# Sequence variants of a three-helix minibinder against a pentatricopeptide repeat-containing protein

The target is a pentatricopeptide repeat-containing protein from the 50 kb inversion clade, and the sequence shown may be one domain of it. Proteins of this family are built from repeated pairs of helices and typically bind RNA.

Target sequence: MHGLGSGASIITFLKACKSSEQLKQVHASIIYRGLEQDQFLISLFIPLSHTLSTLSYTSSVFLRVLTPSTFLWNTLIKSHCHNNCFSQTLTVFARMKAHGVLPDTFTYPSVIKAYCTTCMLRKGKSLHGSAFRCGVHRDLYVATSLVNMYGKFEHIADARRVFDGMSKRSVVS

The target surface considered here is mostly helical. Its apolar part includes I11, L14, F40, L44, P47, L48 and F71, with F106 in a loop. Polar and basic groups lie among them: S9, Q39, S43 and T75, and the lysines K15 and K78.

The binder is a 66-residue minibinder, and its starting sequence is the first incumbent.

Starting design: MTLSEILFRLLQRPDASREEVEKKFEAAKTDGSFSEEELAMMEFVLDYMDDISPGLRAVMERELKK

Folding the sequences together gives this model.
Amino acid sequence: MHGLGSGASIITFLKACKSSEQLKQVHASIIYRGLEQDQFLISLFIPLSHTLSTLSYTSSVFLRVLTPSTFLWNTLIKSHCHNNCFSQTLTVFARMKAHGVLPDTFTYPSVIKAYCTTCMLRKGKSLHGSAFRCGVHRDLYVATSLVNMYGKFEHIADARRVFDGMSKRSVVS
Amino acid sequence: MTLSEILFRLLQRPDASREEVEKKFEAAKTDGSFSEEELAMMEFVLDYMDDISPGLRAVMERELKK
């Protein structure tokens, strides 16, 4: 008898989830259907898991993905940051780098916010240097995040320098 | 290419234009429409995902209003 999950999509189950117990049943269904490596499906699961369950459980689901894409790393980072879990945001960022996955324009705004909110100016300045070396420092969203960070730390000259660079870089090769 | 595969790729593209998204979505339709599961997928993405390009957001919102 194969009555569980029969005829219903995983998306339907996700939309109906209201508790951590239901969420764990959906995850079990994902595993049963052989979909544990479907990174799009996992990227939908992560934000919901953060809402209904714990950081630990969400991390355990992510860790089952064998070669997480940059997108999936960014999904986890953004989910932690959105839920104000800033030290965990930074921990995931460090792990992302340790796995040799390069940050991109979607990574930096969340990490910048985490350093900004935890009052870690030196780390934020180091991240600005990293963005420069990777060639993403002039991306509109990255630059905006840097302006906000320097403004909050009252480093007005640095904020203005980044802001002025945004207007001069409307065409980038 | 399935809608799921298309969405996965487009969510990684901050510069995806509305025209590119429309072209890919039309190619993914079966009999000129999306299934209820595919529309639910779009709803879930709009509700829970940040950093959706303006083109992708606009096309998904239009599909859901039909």
């Amino acid at each position: 008898m194969h009555g569980l999950g029969s005829g219903a999509s995983i998306i339907t189950f996700l939309k109906a989830c209201k508790s951590s117990e239901q969420l764990k049943q959906v995850h079990a269904s994902i595993i049963y259907r052989g979909l544990e490596q479907d990174q799009f499906l996992i990227s939908l699961f992560i934000p919901l898991s953060h809402t209904l369950s714990t950081l630990s459980y969400t991390s355990s689901v992510f860790l089952r993905v064998l070669t997480p894409s940059t997108f999936l790393w960014n999904t986890l980072i953004k989910s932690h940051c959105h839920n104000n879990c800033f030290s965990q945001t930074l921990t995931v960022f460090a792990r992302m780098k340790a796995h040799g996955v390069l940050p991109d324009t979607f990574t930096y705004p969340s990490v910048i916010k985490a350093y900004c909110t935890t009052c870690m100016l030196r780390k934020g300045k180091s991240l600005h240097g990293s963005a420069f070396r990777c060639g993403v420092h002039r991306d509109l969203y990255v630059a905006t995040s840097l302006v906000n960070m320097y403004g909050k730390f009252e480093h007005i000259a640095d904020a203005r320098r980044v802001f002025d660079g945004m207007s001069k870089r409307s065409v980038v090769s | 290419m399935t809608l799921s595969e298309i969405l996965f790729r487009l969510l990684q593209r901050p510069d995806a234009s509305r025209e590119e998204v429309e072209k890919k979505f039309e190619a993914a339709k079966t009999d000129g429409s999306f299934s209820e599961e595919e529309l639910a997928m779009m709803e879930f993405v709009l509700d829970y995902m940040d950093d959706i390009s303006p083109g992708l957001r606009a096309v998904m919102e239009r599909e859901l209003k039909k």

The model does not place this design reliably on the target, so no contact can be assigned to its residues. Structures and effects alike are computed: each effect is a model's own rating of the predicted interface, and no experiment has tested any of them. Each variant is compared with the incumbent, which changes only when a variant is predicted to be better.

(1) The first variant combines Q12K, in the binder's helix 1, with E37I, in helix 3. Neither Q12 nor E37 has an assignable contact in the incumbent. The predicted effect is negative, and the incumbent stays. K12 and I37 have no reliable placement either. Both mutations make the binder less acidic, which may suit a lysine-bearing target surface poorly, but the pair cannot be separated.

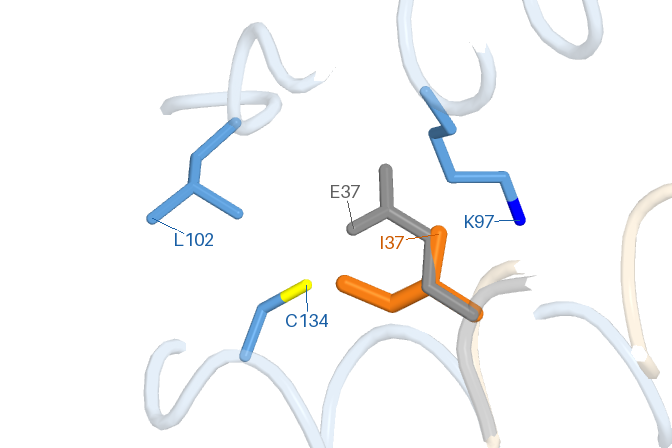
Close-up of E37I with target residues K97, L102 and C134, the old binder laid onto the new pose; the old side chain is gray, the new one orange and the target's residues blue. Here and below, any dashes link polar atoms that lie close in one sampled model; the text counts only contacts that most of the models share.

(2) Here F8I in helix 1 is paired with E37M in helix 3. The contacts of F8 and E37 are again undefined in the incumbent. The pair has a negative predicted effect and is not carried forward. The new side chains gain no dependable position. I8 gives up an aromatic ring and M37 a negative charge; either loss might contribute, and nothing here tells them apart.

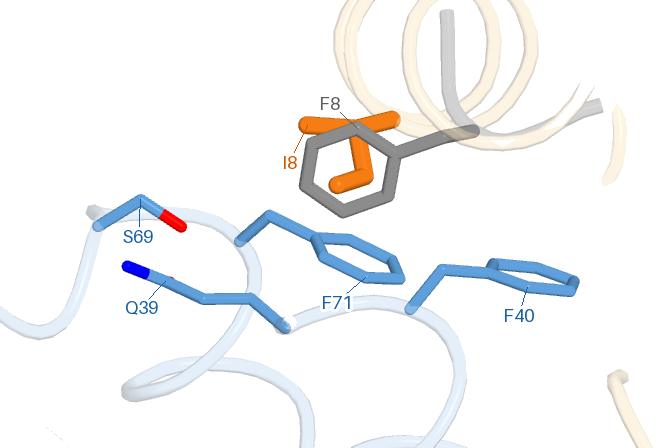
Close-up of F8I with target residues Q39, F40, S69 and F71.

(3) This variant carries L11V in helix 1 and V45I in helix 3, two exchanges between aliphatic residues. No partner can be named for L11 or V45 beforehand. The predicted effect is negative, so the incumbent is retained. V11 and I45 remain without a trustworthy pose. One side chain becomes smaller and the other larger, and the contacts do not explain the result.

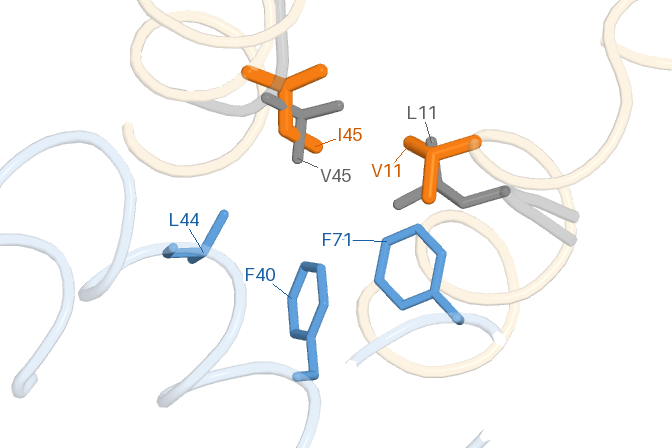
Close-up of L11V and V45I with target residues F40, L44 and F71.

(4) F44W, in helix 3, is tested together with M49Q, in the loop that follows. What F44 and M49 touch in the incumbent is unknown. For this pair, too, the prediction is negative, and the starting sequence remains the incumbent. W44 and Q49 are not placed reliably. The greater bulk of tryptophan or the greater polarity of glutamine may be unwelcome, but the variant does not say which.

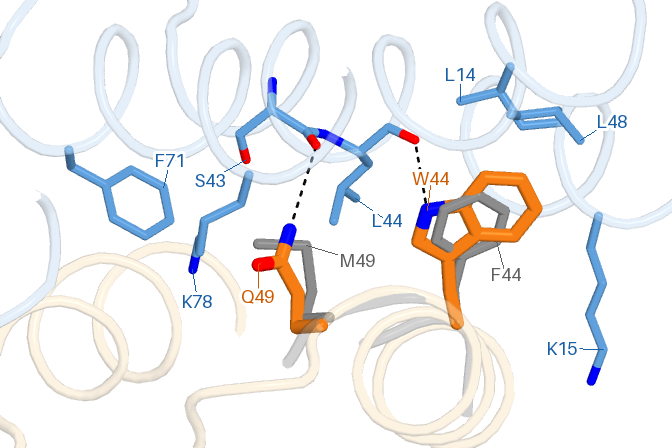
Close-up of F44W and M49Q with target residues L14, K15, S43, L44, L48, F71 and K78.

(5) Q12Y in helix 1 and Y48W near the end of helix 3 are introduced together. Neither original residue has a contact that can be read. The predicted effect is negative; the incumbent is unchanged. Y12 and W48 also lack a dependable position. Both mutations add bulk, which may be hard to accommodate, though the contacts offer no direct support for this.

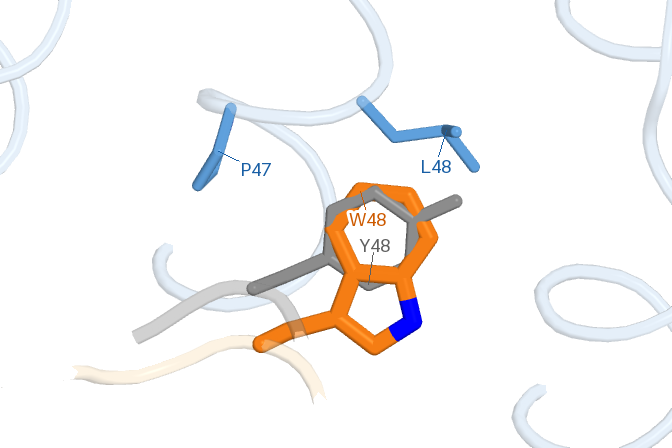
Close-up of Y48W with target residues P47 and L48.

(6) A single mutation, D51L, replaces an acidic residue in the loop after helix 3 with an aliphatic one. D51 has no assigned partner in the incumbent. The effect is predicted to be negative, and D51 is kept. L51 is not reliably placed. The loss of a negative charge opposite a surface that contains lysines is a plausible reason, but no modelled contact confirms it.

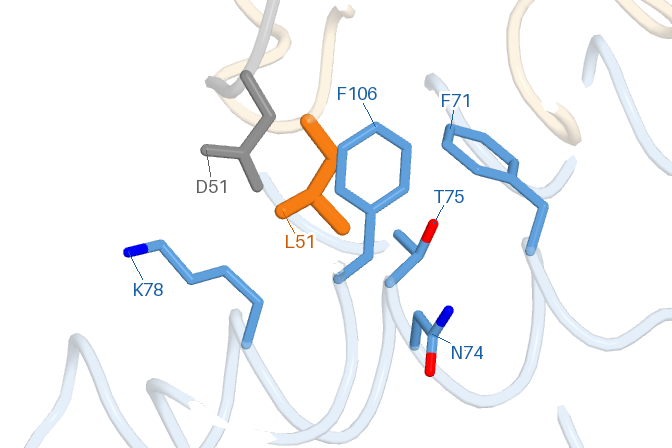
Close-up of D51L with target residues F71, N74, T75, K78 and F106.

(7) F8V and L11A both fall in helix 1, and each shortens an apolar side chain. The incumbent gives no readable contacts for F8 or L11. Again the predicted effect is negative, and neither mutation is retained. V8 and A11 have no assignable contacts. Together they remove a good deal of apolar surface, which may weaken the predicted interface; the share of each is unknown.

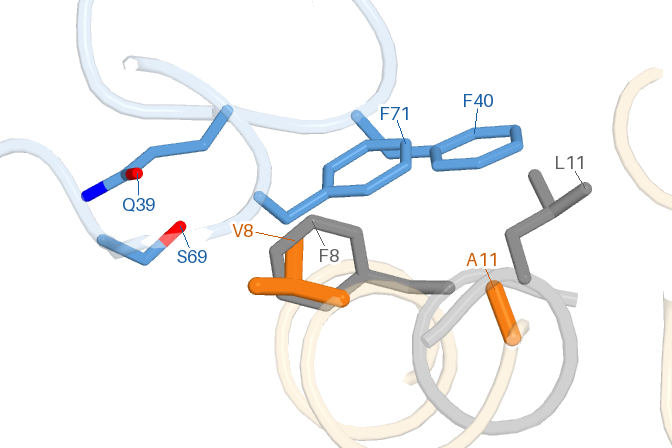
Close-up of F8V and L11A with target residues Q39, F40, S69 and F71.

(8) F44L exchanges an aromatic residue in helix 3 for a smaller aliphatic one. F44 has no contact that can be assigned in the incumbent. The predicted effect is strongly positive, and the variant becomes the new incumbent. The model now places the binder with confidence, and the binder's L44 lies against target I11, L14, K15 and L44. A compact apolar side chain probably suits this largely aliphatic patch better than a bulky ring.

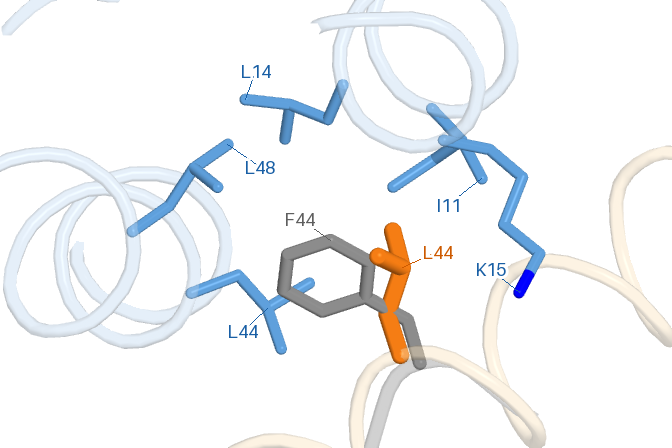
Close-up of F44L with target residues I11, L14, K15, L44 and L48.

(9) S4V alters the start of helix 1, where S4 rests against target F40. The predicted effect is strongly negative, and S4 stays. With V4 the reliable pose is lost. Valine is apolar and might be expected to tolerate a phenylalanine neighbor, so the contacts do not account for the size of the drop.

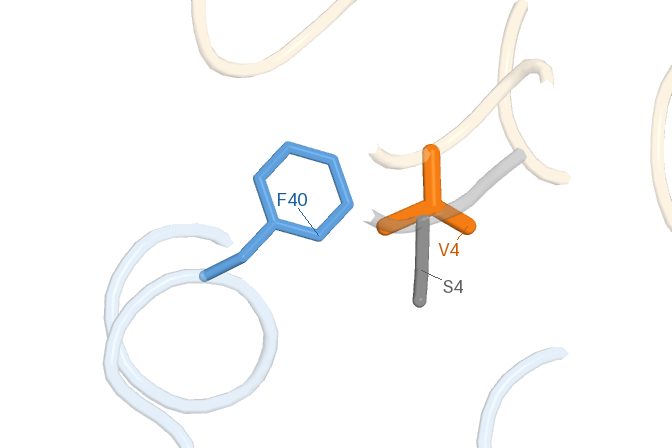
Close-up of S4V with target residue F40.

(10) L7M lies one helical turn further along helix 1. L7 sits against target F40 in the incumbent. The mutation has a negative predicted effect and is set aside. M7 keeps only a marginal contact with F40, and the binder's D50, in the loop after helix 3, loses its contact with target H82. The slimmer methionine side chain may cover the phenylalanine less well than branched leucine.

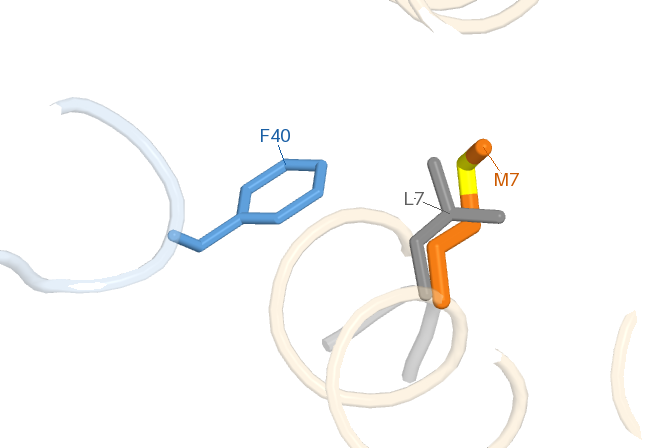
Close-up of L7M with target residue F40.

(11) E37K and E43Y change two acidic residues of helix 3. In the incumbent, E37 hydrogen-bonds to target S9 and also touches I11, while E43 forms a salt bridge with target K15. The predicted effect is strongly negative, and both glutamates remain. Neither K37 nor Y43 has a dependable pose. One mutation reverses a charge and the other removes the partner of K15; loss of this polar pairing is a likely reason, though the two contributions are not resolved.

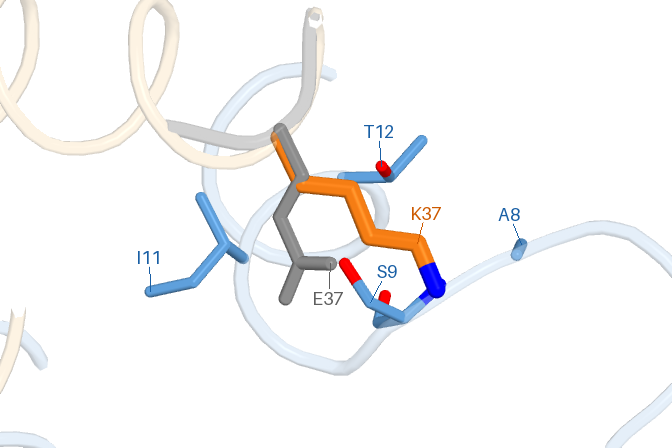
Close-up of E37K with target residues A8, S9, I11 and T12, the variant laid onto the earlier design's pose.

(12) M41W places a large aromatic residue in the middle of helix 3. M41 touches target I11 and F40. The prediction is strongly negative, and M41 is retained. W41 still meets I11 and F40 and adds target L44, so the contacts alone would not suggest a loss. The size of tryptophan may force an unfavorable fit between the helices.

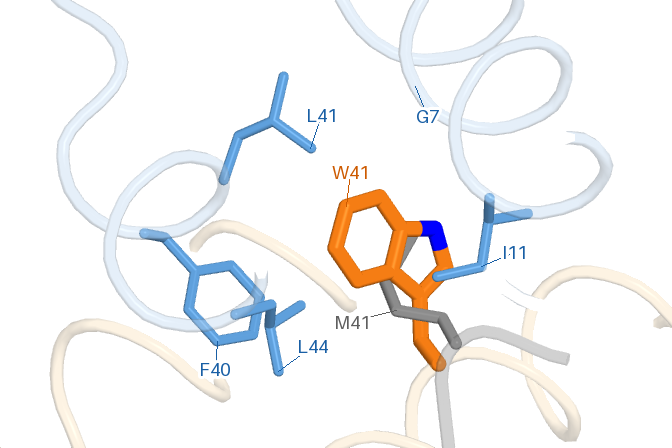
Close-up of M41W with target residues G7, I11, F40, L41 and L44.

(13) Y48K substitutes a basic residue near the end of helix 3. Y48 lies against target P47 and L48 in the incumbent. The predicted effect is neutral, and the incumbent keeps Y48. K48 retains P47 but loses L48. Lysine has a long carbon chain that can still lie along a proline, which may be why the loss of the ring costs little here.

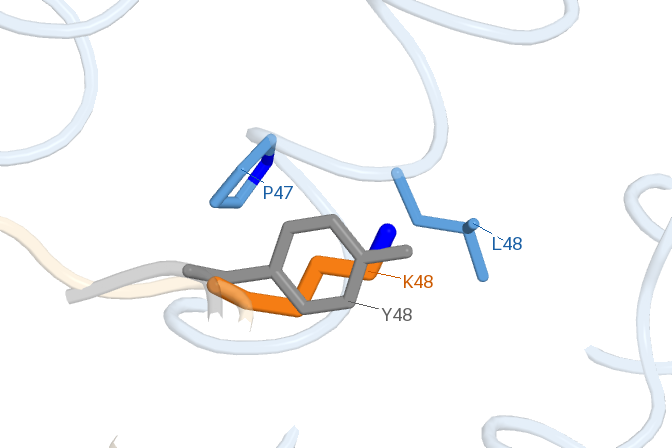
Close-up of Y48K with target residues P47 and L48.

(14) Q12M makes a polar position of helix 1 apolar. Q12 rests on target F71. The predicted effect is strongly negative, and Q12 stays. M12 has no reliable placement. Methionine is similar in length to glutamine and could in principle meet a phenylalanine, so the contacts leave this result unexplained.

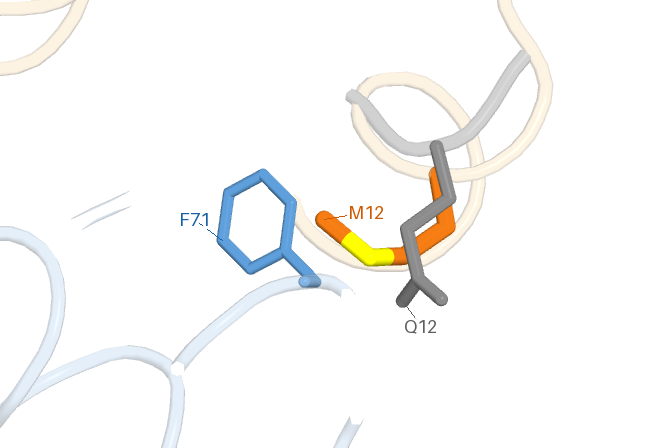
Close-up of Q12M with target residue F71, the variant laid onto the earlier design's pose.

(15) F8H in helix 1 and M49H in the loop after helix 3 introduce two histidines. F8 touches target Q39, F40 and F71; M49 touches S43, L44 and F71. The predicted effect is positive, and the pair is carried forward as the new incumbent. H8 keeps F40 and F71, while H49 hydrogen-bonds to S43 and keeps F71. The binder's D51 gains contact with target K78, and D50 loses its contacts with H82. Histidine is both aromatic and polar, which may suit a surface where phenylalanine and serine lie close together. Which histidine matters more is not known.

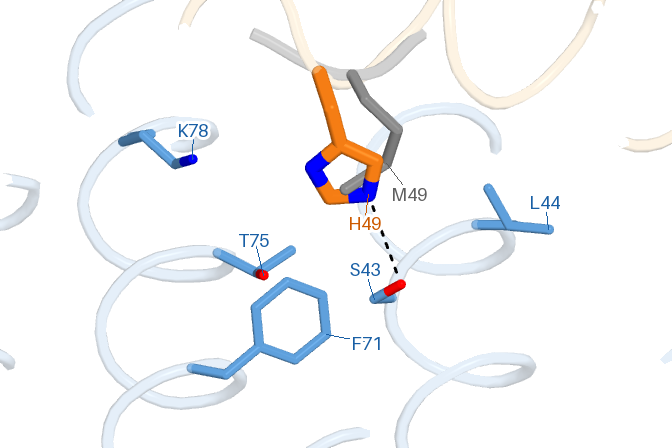
Close-up of M49H with target residues S43, L44, F71, T75 and K78.

(16) L11F in helix 1 is combined with E37I in helix 3. L11 touches target F40 and F71; E37 hydrogen-bonds to S9 and touches I11. The predicted effect is strongly negative, and neither mutation is kept. F11 holds both phenylalanines, but H8 loses them and Q12 loses F71. I37 meets target A8 and I11 without the hydrogen bond to S9, while H49 hydrogen-bonds to the backbone of S43 and reaches T75. The larger F11 may crowd out its helix 1 neighbors, but the loss of E37 is an equally open explanation.

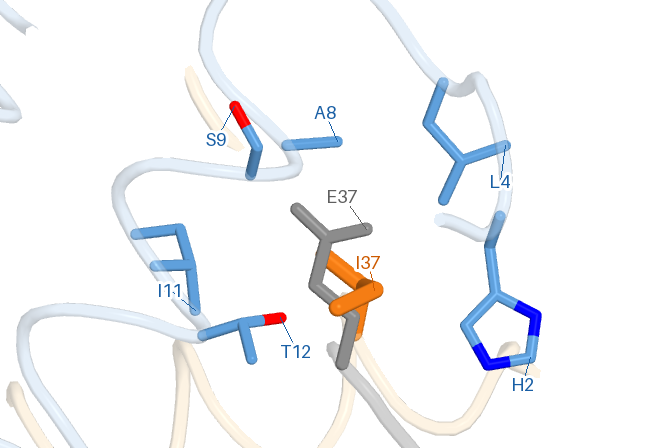
Close-up of E37I with target residues H2, L4, A8, S9, I11 and T12.

(17) L11V is tested alone in the current incumbent. L11 lies against target F40 and F71. The predicted effect is neutral, and L11 is retained. V11 keeps F71 but not F40, and S4 also loses F40, while H49 gains a packing contact with S43. The smaller side chain probably reaches less far, and the gain at H49 may offset the loss.

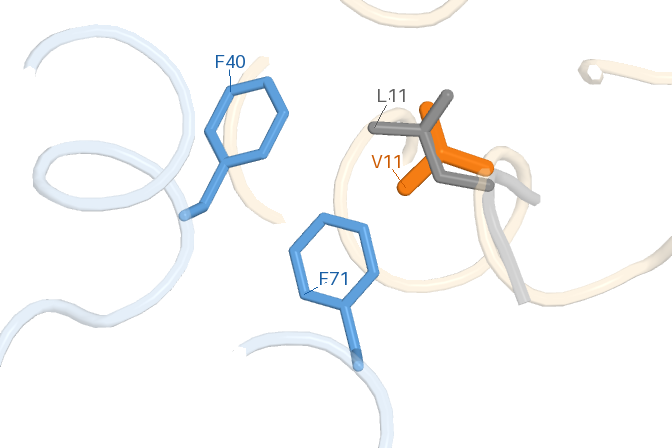
Close-up of L11V with target residues F40 and F71.

The best design overall is therefore the variant 15 sequence, which differs from the start by F8H, F44L and M49H. Its predicted improvement over the start is large.

Final design: MTLSEILHRLLQRPDASREEVEKKFEAAKTDGSFSEEELAMMELVLDYHDDISPGLRAVMERELKK

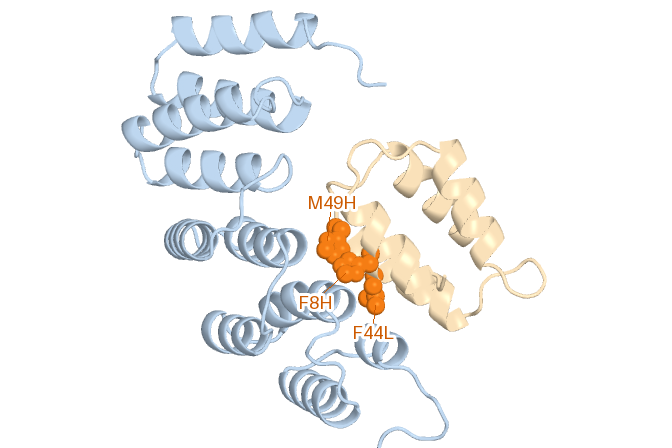
The whole final complex, with the target pale blue, the binder pale orange and the side chains that differ from the start shown as orange spheres.

**What this target wants from a binder**

The predictions favor a binder that presents two helices and the loop after the second. On helix 1, S4, L7, H8 and L11 gather around target F40, and H8, L11 and Q12 meet F71. Small or medium side chains serve best here. At position 7 leucine is preferred to methionine, while at 11 valine is about as good as leucine in the final design. S4 and Q12 are best left polar: an apolar replacement at either is strongly negative, for reasons the contacts do not show.

On helix 3, L44 is the clearest lesson. A compact aliphatic residue fits among target I11, L14, K15 and L44, and its introduction alone brings a large predicted gain. M41 should not become tryptophan. E43 pairs with K15, and E37 hydrogen-bonds to S9. Every replacement tried at these two glutamates is unfavorable, but always alongside another mutation, so the case for keeping them is strong rather than proven. Position 48 is more forgiving, since lysine does as well as tyrosine.

In the loop, H49 bonds to S43 and touches F71, and D51 forms a salt bridge with K78. Leucine at 51 is unfavorable, though it was tested only in the starting design. Histidines at 8 and 49 are favored as a pair, not individually. Overall, the predictions favor modest apolar groups against the target's leucines and phenylalanines and acidic groups facing its lysines, and they advise against oversized aromatics in the helix 3 core and against the loss of acidic residues.